Reading a Binder Round by Round: Mutations on a Helical Minibinder Against a DUF6457 Domain

The target is a DUF6457 domain-containing protein from Micromonospora, shown here as the chain used for design: MDTQAPLWEWLVAAATALDTPELSEHDIATLLDLVREVAHGVCRPAGPLAAYLIGVAVGRGADPRVAAAIIGGLVTEEQSVAAPTAASVTTLRSSTSRLVPPPAA

The binder is an 84-residue helical minibinder, and this is its starting sequence: SYRLERFLEKLEKVLEALEKGDEEEFEEALAELREEADSEFAPYLNFIKSNAAPAFRSPSTKIQVRGVLLGMRKMAKEKLRAEQ

A model of the two together, with the target as the first chain:
């Protein structure tokens, strides 16, 4: 049992421990593909960190597929416009305040 | 397939309208793109449609919409290559 499906069994246990929905097979495949693309296109540590940020966005109500596409677009835009990675990420970072509305006036 | 190639052509028009800053052209091109889309593209197209107006008023929303469009283009190109 333990050696036949260790990834699936572990993920079910993790979701149970966190009291979160289980990852579907589609979600797993999508996220793993994205992590590979980010790690290859940016740097290896960016892969797991992008996955974490996607989880945060989904927890706030984002569609996982849309969140993944936004992240993938940052990697693709970097390659398409020959702009430094820092420039694209900096632009998005300066606008992340839209996710935290301005203080009530 | 011819449908997928047509989808890519319309997708490029949506991207071009976004970069030109032409909101009316963008909405028209997006409607045409949606007519060609397989159901797998629906979540992305729904996001883009919901954010069409803000994309022309907010740099961060424009970046998100562009990112989703680029992601769709990548998906469509990979599907087209897999058909060959």

No experiment stands behind what follows: the structures and the effects on binding are all computed, not measured.

The target site combines helix surfaces with a nearby loop. Its helices offer a largely nonpolar strip (Val66, Ala69, Ile70, Leu74), two glycines (Gly72 and Gly73) and charged residues (Glu37, Arg65, Glu77). The loop runs from Ser95 to Leu99 and includes Arg98.

The binder meets this site with helices 3 and 4. On helix 3, binder Pro43 and Tyr44 lie against target Arg65, and Phe47 covers Val66. On helix 4, Gln64 touches Ile70, Leu70 touches Thr76, Arg66 forms a salt bridge with Glu77, and Lys74 forms one with Glu37. This starting design is the first reference; each round mutates the current reference, which changes only when a variant is predicted to bind better.

1. Round 1 tests Q64A/L70M/K74E, all on the binder's helix 4. The variant's engagement with the target likely remains steady, so the reference stays. Ala64 still meets target Ile70 and Met70 still meets Thr76, but Glu74 gives up the salt bridge to Glu37, as expected when a positive side chain becomes negative. The pose also shifts, moving Pro43 from Arg65 to Asp63. With three mutations together, individual effects could be cancelling out.

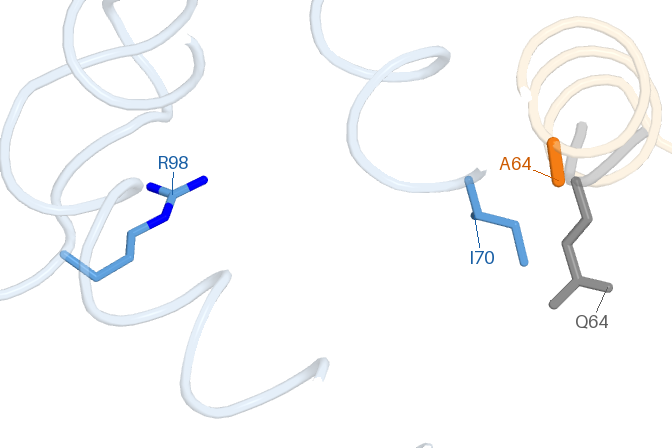
Q64A in close-up, with the old side chain in gray, the new one in orange, and target residues Ile70 and Arg98 in blue. Throughout, dashed lines are the polar contacts of just the one model drawn; the text goes by what most predictions agree on, which may be fewer bonds.

2. Round 2 tests F47L on helix 3. So here's the deal with this variant: it is predicted to bind the target much worse, and the reference stays. Phe47 lies against target Val66; with Leu47, the model no longer settles on a reliable placement for the binder. Leucine is still nonpolar but smaller and not aromatic, so the likely loss is the broad, flat surface of the ring.

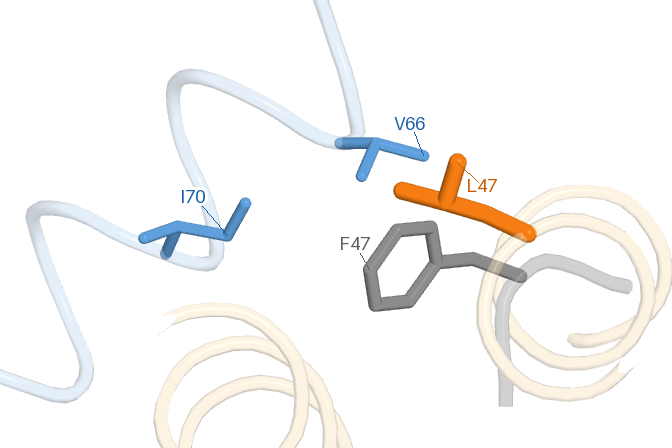
F47L in close-up, with target residues Val66 and Ile70.

3. Round 3 tests G71N on helix 4. Given this mutation, the model would expect binding that is essentially unaltered, and the reference stays. Gly71 has no lasting contact with the target, while Asn71 reaches Ala69. In this version of the binder, that one added contact is apparently not enough to matter.

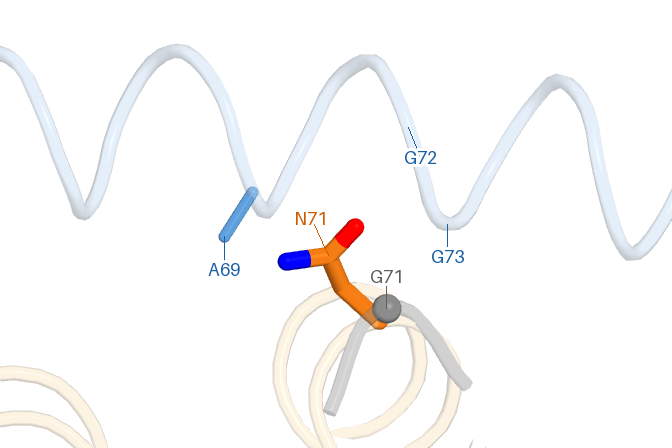
G71N in close-up, with target residues Ala69, Gly72 and Gly73.

4. Round 4 tests F47W/P54E/G67L/E78R, two mutations on helix 3 and two on helix 4. The variant's engagement with the target likely intensifies, and all four mutations carry forward in a new reference. Trp47 keeps the contact with target Val66. Glu54 now touches Arg98, where Pro54 touched nothing. Leu67 reaches Ile70, Gly73 and Leu74, where Gly67 only grazed the surface. Arg78 takes over the salt bridge to Glu37 as Lys74 lets go of it. Added nonpolar surface and better-matched charges plausibly help, but the round cannot divide the credit.

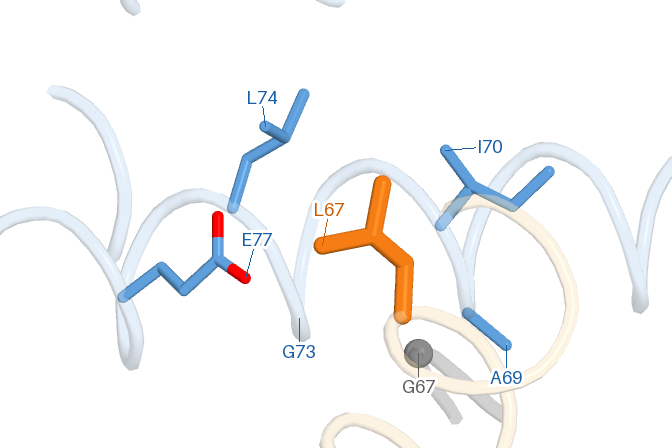
G67L in close-up, with target residues Ala69, Ile70, Gly73, Leu74 and Glu77.

5. Round 5 tests P43V/L67I/L70G. So here's the deal with this variant: it is predicted to bind the target far worse, and the reference stays. Val43 still touches target Arg65, and Ile67 keeps all of Leu67's contacts. Gly70, having no side chain, loses the light contacts Leu70 made with Gly73 and Glu77, and Arg78 loses its salt bridge to Glu37. These losses may contribute, but they do not show which mutation does the damage.

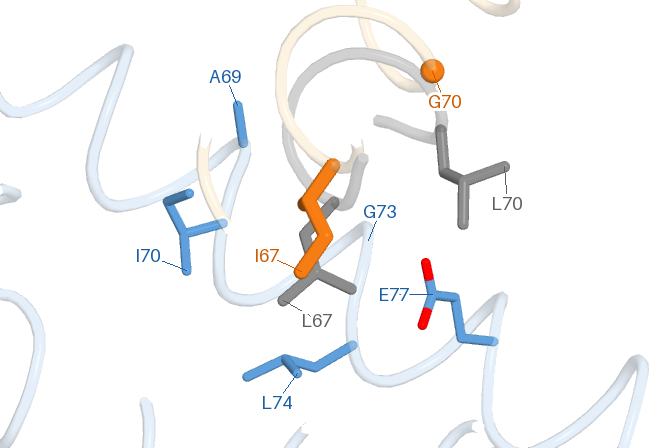
L67I and L70G in close-up, with target residues Ala69, Ile70, Gly73, Leu74 and Glu77.

6. Round 6 tests R78N, near the end of helix 4. Given this mutation, the model would expect binding that is about the same, and the reference stays. Arg78 holds target Glu37 through a salt bridge; Asn78 has no charge but still forms a hydrogen bond to it. Keeping a polar link to Glu37 may be enough here, and Leu67 also picks up a contact with Glu77.

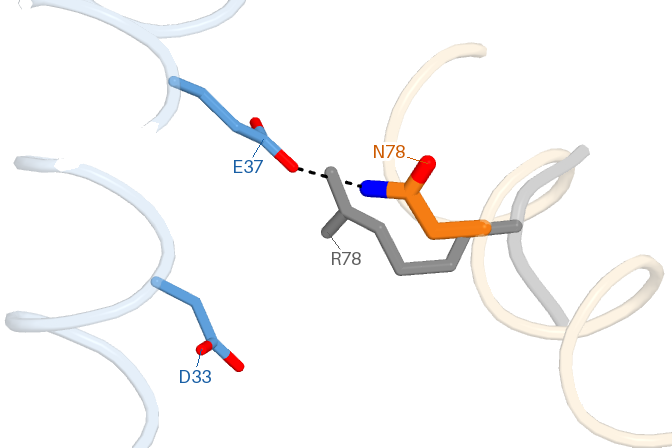
R78N in close-up, with target residues Asp33 and Glu37.

7. Round 7 tests S60I, at the start of helix 4. The variant's engagement with the target likely fades, and the reference stays. Ser60 touches Thr91 and Leu92 and hydrogen-bonds to Ser95, all on the target; Ile60 touches only Thr96. New polar contacts appear elsewhere, at Trp47, Gln64 and Lys74, yet they do not rescue the prediction. A bulky, greasy side chain probably suits this polar stretch of the target poorly.

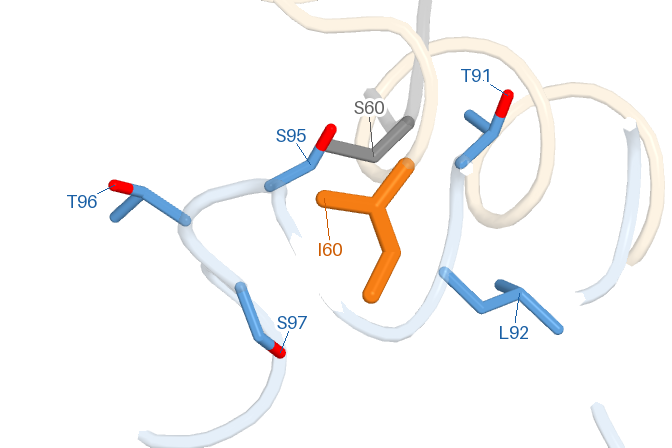
S60I in close-up, with target residues Thr91, Leu92, Ser95, Thr96 and Ser97.

8. Round 8 tests L67Q on helix 4. So here's the deal with this variant: it is predicted to bind the target much worse, and the reference stays. Leu67 sits against target Ile70, Gly73 and Leu74. With Gln67, the model finds no placement it trusts. The likely problem is a polar amide facing a mostly nonpolar patch, and because this is a single mutation, the predicted drop belongs to it alone.

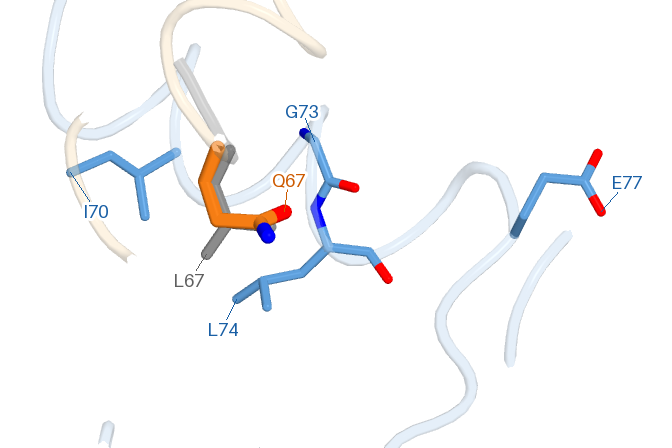
L67Q in close-up, with target residues Ile70, Gly73, Leu74 and Glu77.

9. Round 9 tests G71N again, this time on the reference that carries the round 4 mutations. Given this mutation, the model would expect binding that is improved, and G71N carries forward. Asn71 makes firm contact with target Ala69 and Gly72, where Gly71 only brushed the surface. Elsewhere, Glu54 gains a salt bridge with Arg98 and Ser60 a hydrogen bond to the backbone of Thr96, while Val68 loses Ile70. The same mutation made little difference in round 3, so its value seems to depend on its surroundings.

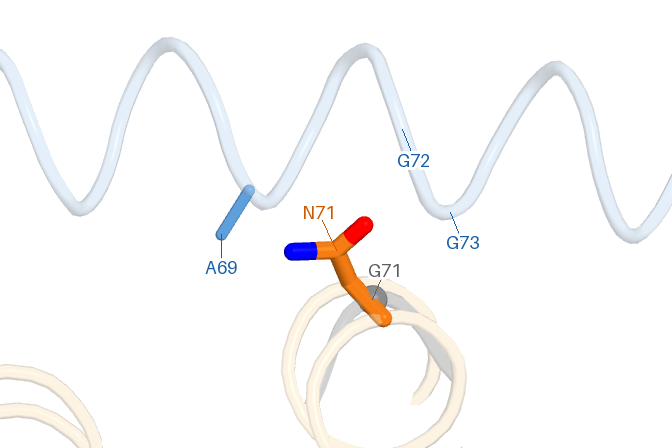
G71N in close-up on the later reference, with target residues Ala69, Gly72 and Gly73.

10. Round 10 tests W47F/Q64D/L70E/R78E. The variant's engagement with the target likely fades badly, and the reference stays. Before the change, Trp47 covers target Val66, Gln64 touches Ile70 and hydrogen-bonds to Ser97, and Arg78 pairs with Glu37. Afterward, none of the four positions has a dependable placement. Three new acids near a site that includes Glu37 and Glu77 probably bring like charges together, though the loss of Trp47 could matter too.

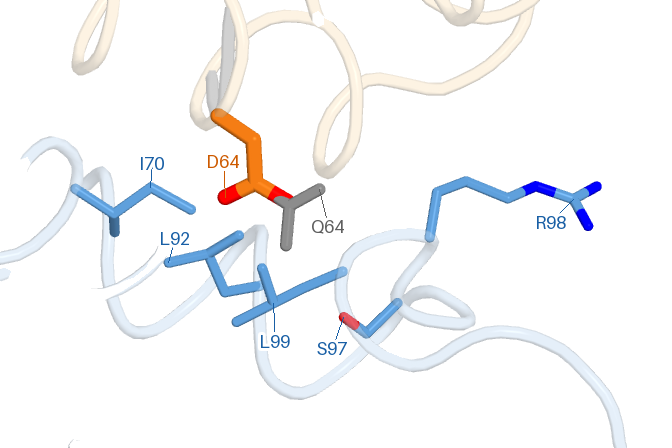
Q64D in close-up, laid onto the earlier design's pose, with target residues Ile70, Leu92, Ser97, Arg98 and Leu99.

11. Round 11 tests S60T/K62S/L67A on helix 4. So here's the deal with this variant: it is predicted to bind the target better, and all three mutations carry forward. Ala67 keeps Leu67's contacts with target Ile70, Gly73 and Leu74 but drops Glu77. Thr60 only skims Ser97, giving up Ser60's hydrogen bond, and position 62 touches nothing before or after. The contacts do not explain the gain; a smaller nonpolar residue at 67 may simply fit more easily.

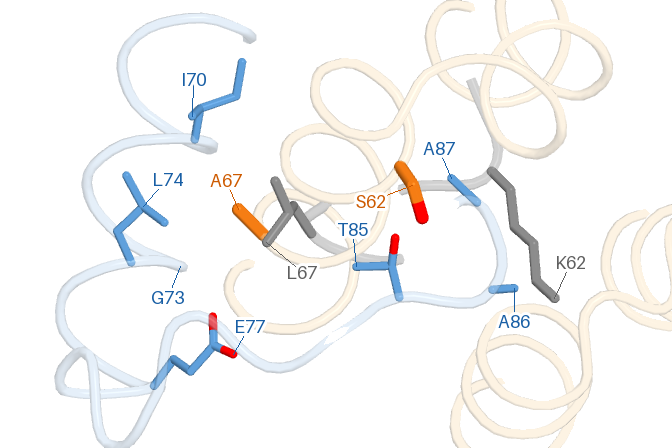
L67A and K62S in close-up, with target residues Ile70, Gly73, Leu74, Glu77, Thr85, Ala86 and Ala87.

12. Round 12 tests F41Y/S62H/A67N. Given these mutations, the model would expect binding that is diminished, and the reference stays. Positions 41 and 62 have no lasting target contact in either version. Asn67 still touches Ile70, Gly73 and Leu74, and Lys74 even gains a hydrogen bond to the backbone of Val75. Placing a polar amide against that nonpolar patch is a plausible cost, but the other two mutations cannot be ruled out.

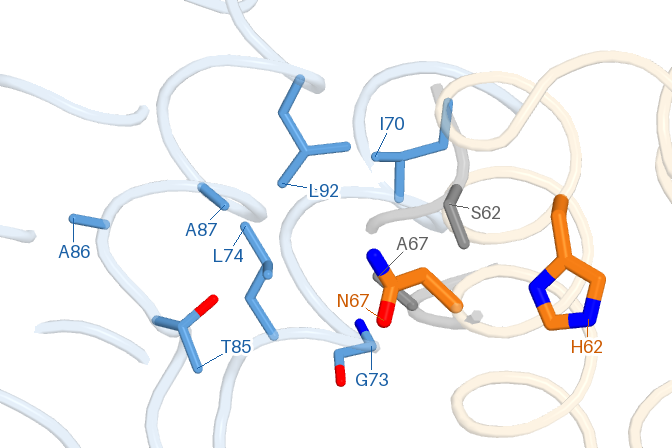
A67N and S62H in close-up, with target residues Ile70, Gly73, Leu74, Thr85, Ala86, Ala87 and Leu92.

13. Round 13 tests F56Y/R57H/A67Q. The variant's engagement with the target likely fades sharply, and the reference stays. Gln67 keeps Ala67's contacts and adds a hydrogen bond to the backbone of target Leu74. Yet the pose shifts, and both Glu54 and Thr61 lose Arg98. The longer, polar side chain at 67 may be hard to accommodate; positions 56 and 57 touch nothing, so their share is unclear.

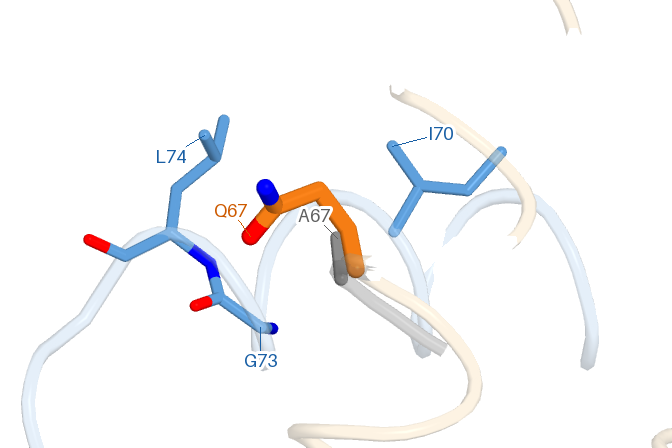
A67Q in close-up, with target residues Ile70, Gly73 and Leu74.

14. Round 14 tests L70M on helix 4. So here's the deal with this variant: it is predicted to bind the target about the same, and the reference stays. Leu70 rests on target Glu77, while Met70 lightly touches Gly73 and Thr76. Both side chains are nonpolar and similar in size, which probably explains the small effect.

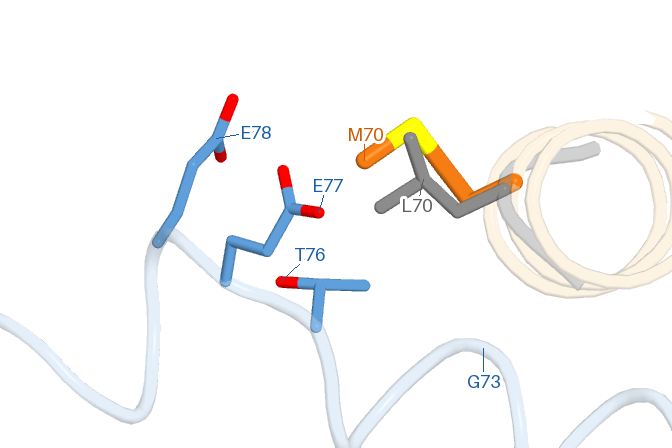
L70M in close-up, with target residues Gly73, Thr76, Glu77 and Glu78.

15. Round 15 tests S58L/P59F/A67S, around the loop before helix 4 and on the helix itself. Given these mutations, the model would expect binding that is greatly diminished, and the reference stays. Leu58 loses Ser58's faint contact with target Ser95 and Thr96, and Phe59 touches nothing. Ser67 keeps Ile70 and Gly73 but loses Leu74. The pose shifts, and Thr61 leaves Arg98. A polar group at 67 may contribute, but the round does not isolate it.

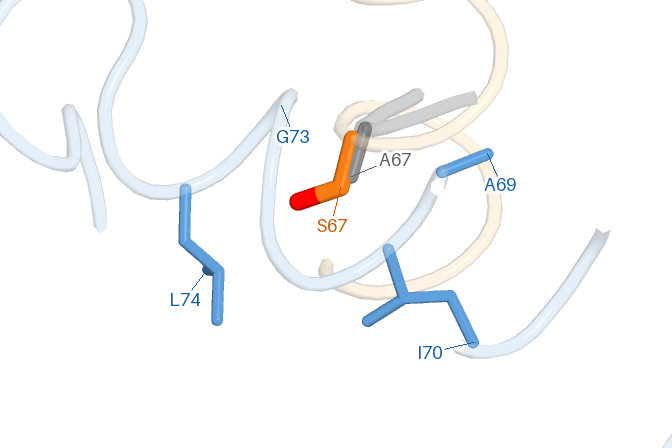
A67S in close-up, with target residues Ala69, Ile70, Gly73 and Leu74.

16. Round 16 tests E19Q/F56Q/R57Y/A67Q. The variant's engagement with the target likely fades severely, and the reference stays. Positions 19, 56 and 57 have no lasting target contact before or after. Gln67 gains hydrogen bonds to Glu77 and to the backbone of Leu74, yet the pose shifts and Glu54 and Thr61 again lose Arg98. Extra hydrogen bonds evidently do not offset whatever is lost, and a polar side chain at 67 remains a reasonable suspect.

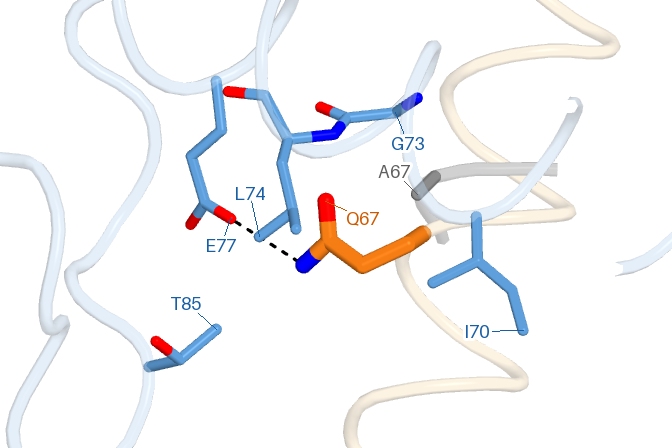
A67Q in close-up from the four-mutation variant, with target residues Ile70, Gly73, Leu74, Glu77 and Thr85.

The best design overall is the reference set in round 11. It differs from the start by F47W, P54E, S60T, K62S, G67A, G71N and E78R, and it is predicted to bind far better than the starting design: SYRLERFLEKLEKVLEALEKGDEEEFEEALAELREEADSEFAPYLNWIKSNAAEAFRSPTTSIQVRAVLLNMRKMAKRKLRAEQ

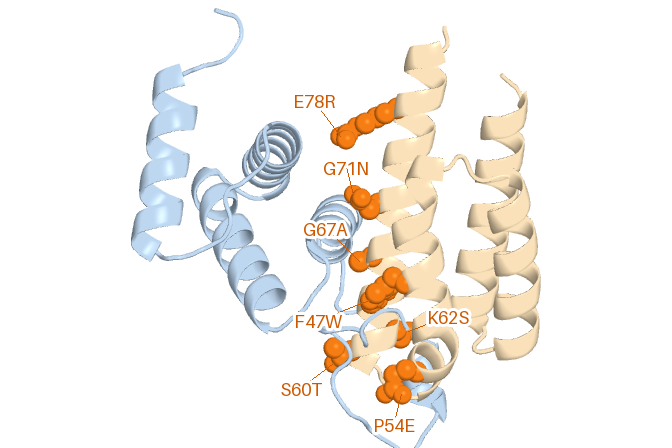
The whole final complex, with the target in pale blue, the binder in pale orange, and side chains that differ from the start as orange spheres.

What does this target want from a binder? At position 47, the predictions favor a large aromatic side chain over Val66: leucine alone is costly, and tryptophan appears in the best design, though its edge over phenylalanine is never isolated. At 67, facing Ile70, Gly73 and Leu74, they favor a compact nonpolar residue. Alanine serves in the best design, glutamine is harmful on its own, and every other variant with a polar residue there also does worse, though always alongside other mutations.

Charge should complement the target. Arg66 pairs with Glu77, Lys74 and Arg78 with Glu37, and Glu54 with Arg98. Asparagine is tolerated at 78, so a polar link may suffice there, while acids facing Glu37 and Glu77 look risky. At 71, asparagine helps once the surrounding interface is in place. At 70, leucine and methionine appear interchangeable. At 60, a small polar residue looks safer than isoleucine. Finally, more contacts or hydrogen bonds do not guarantee a better prediction: what seems to matter is whether a new side chain suits its patch without disturbing the rest of the pose.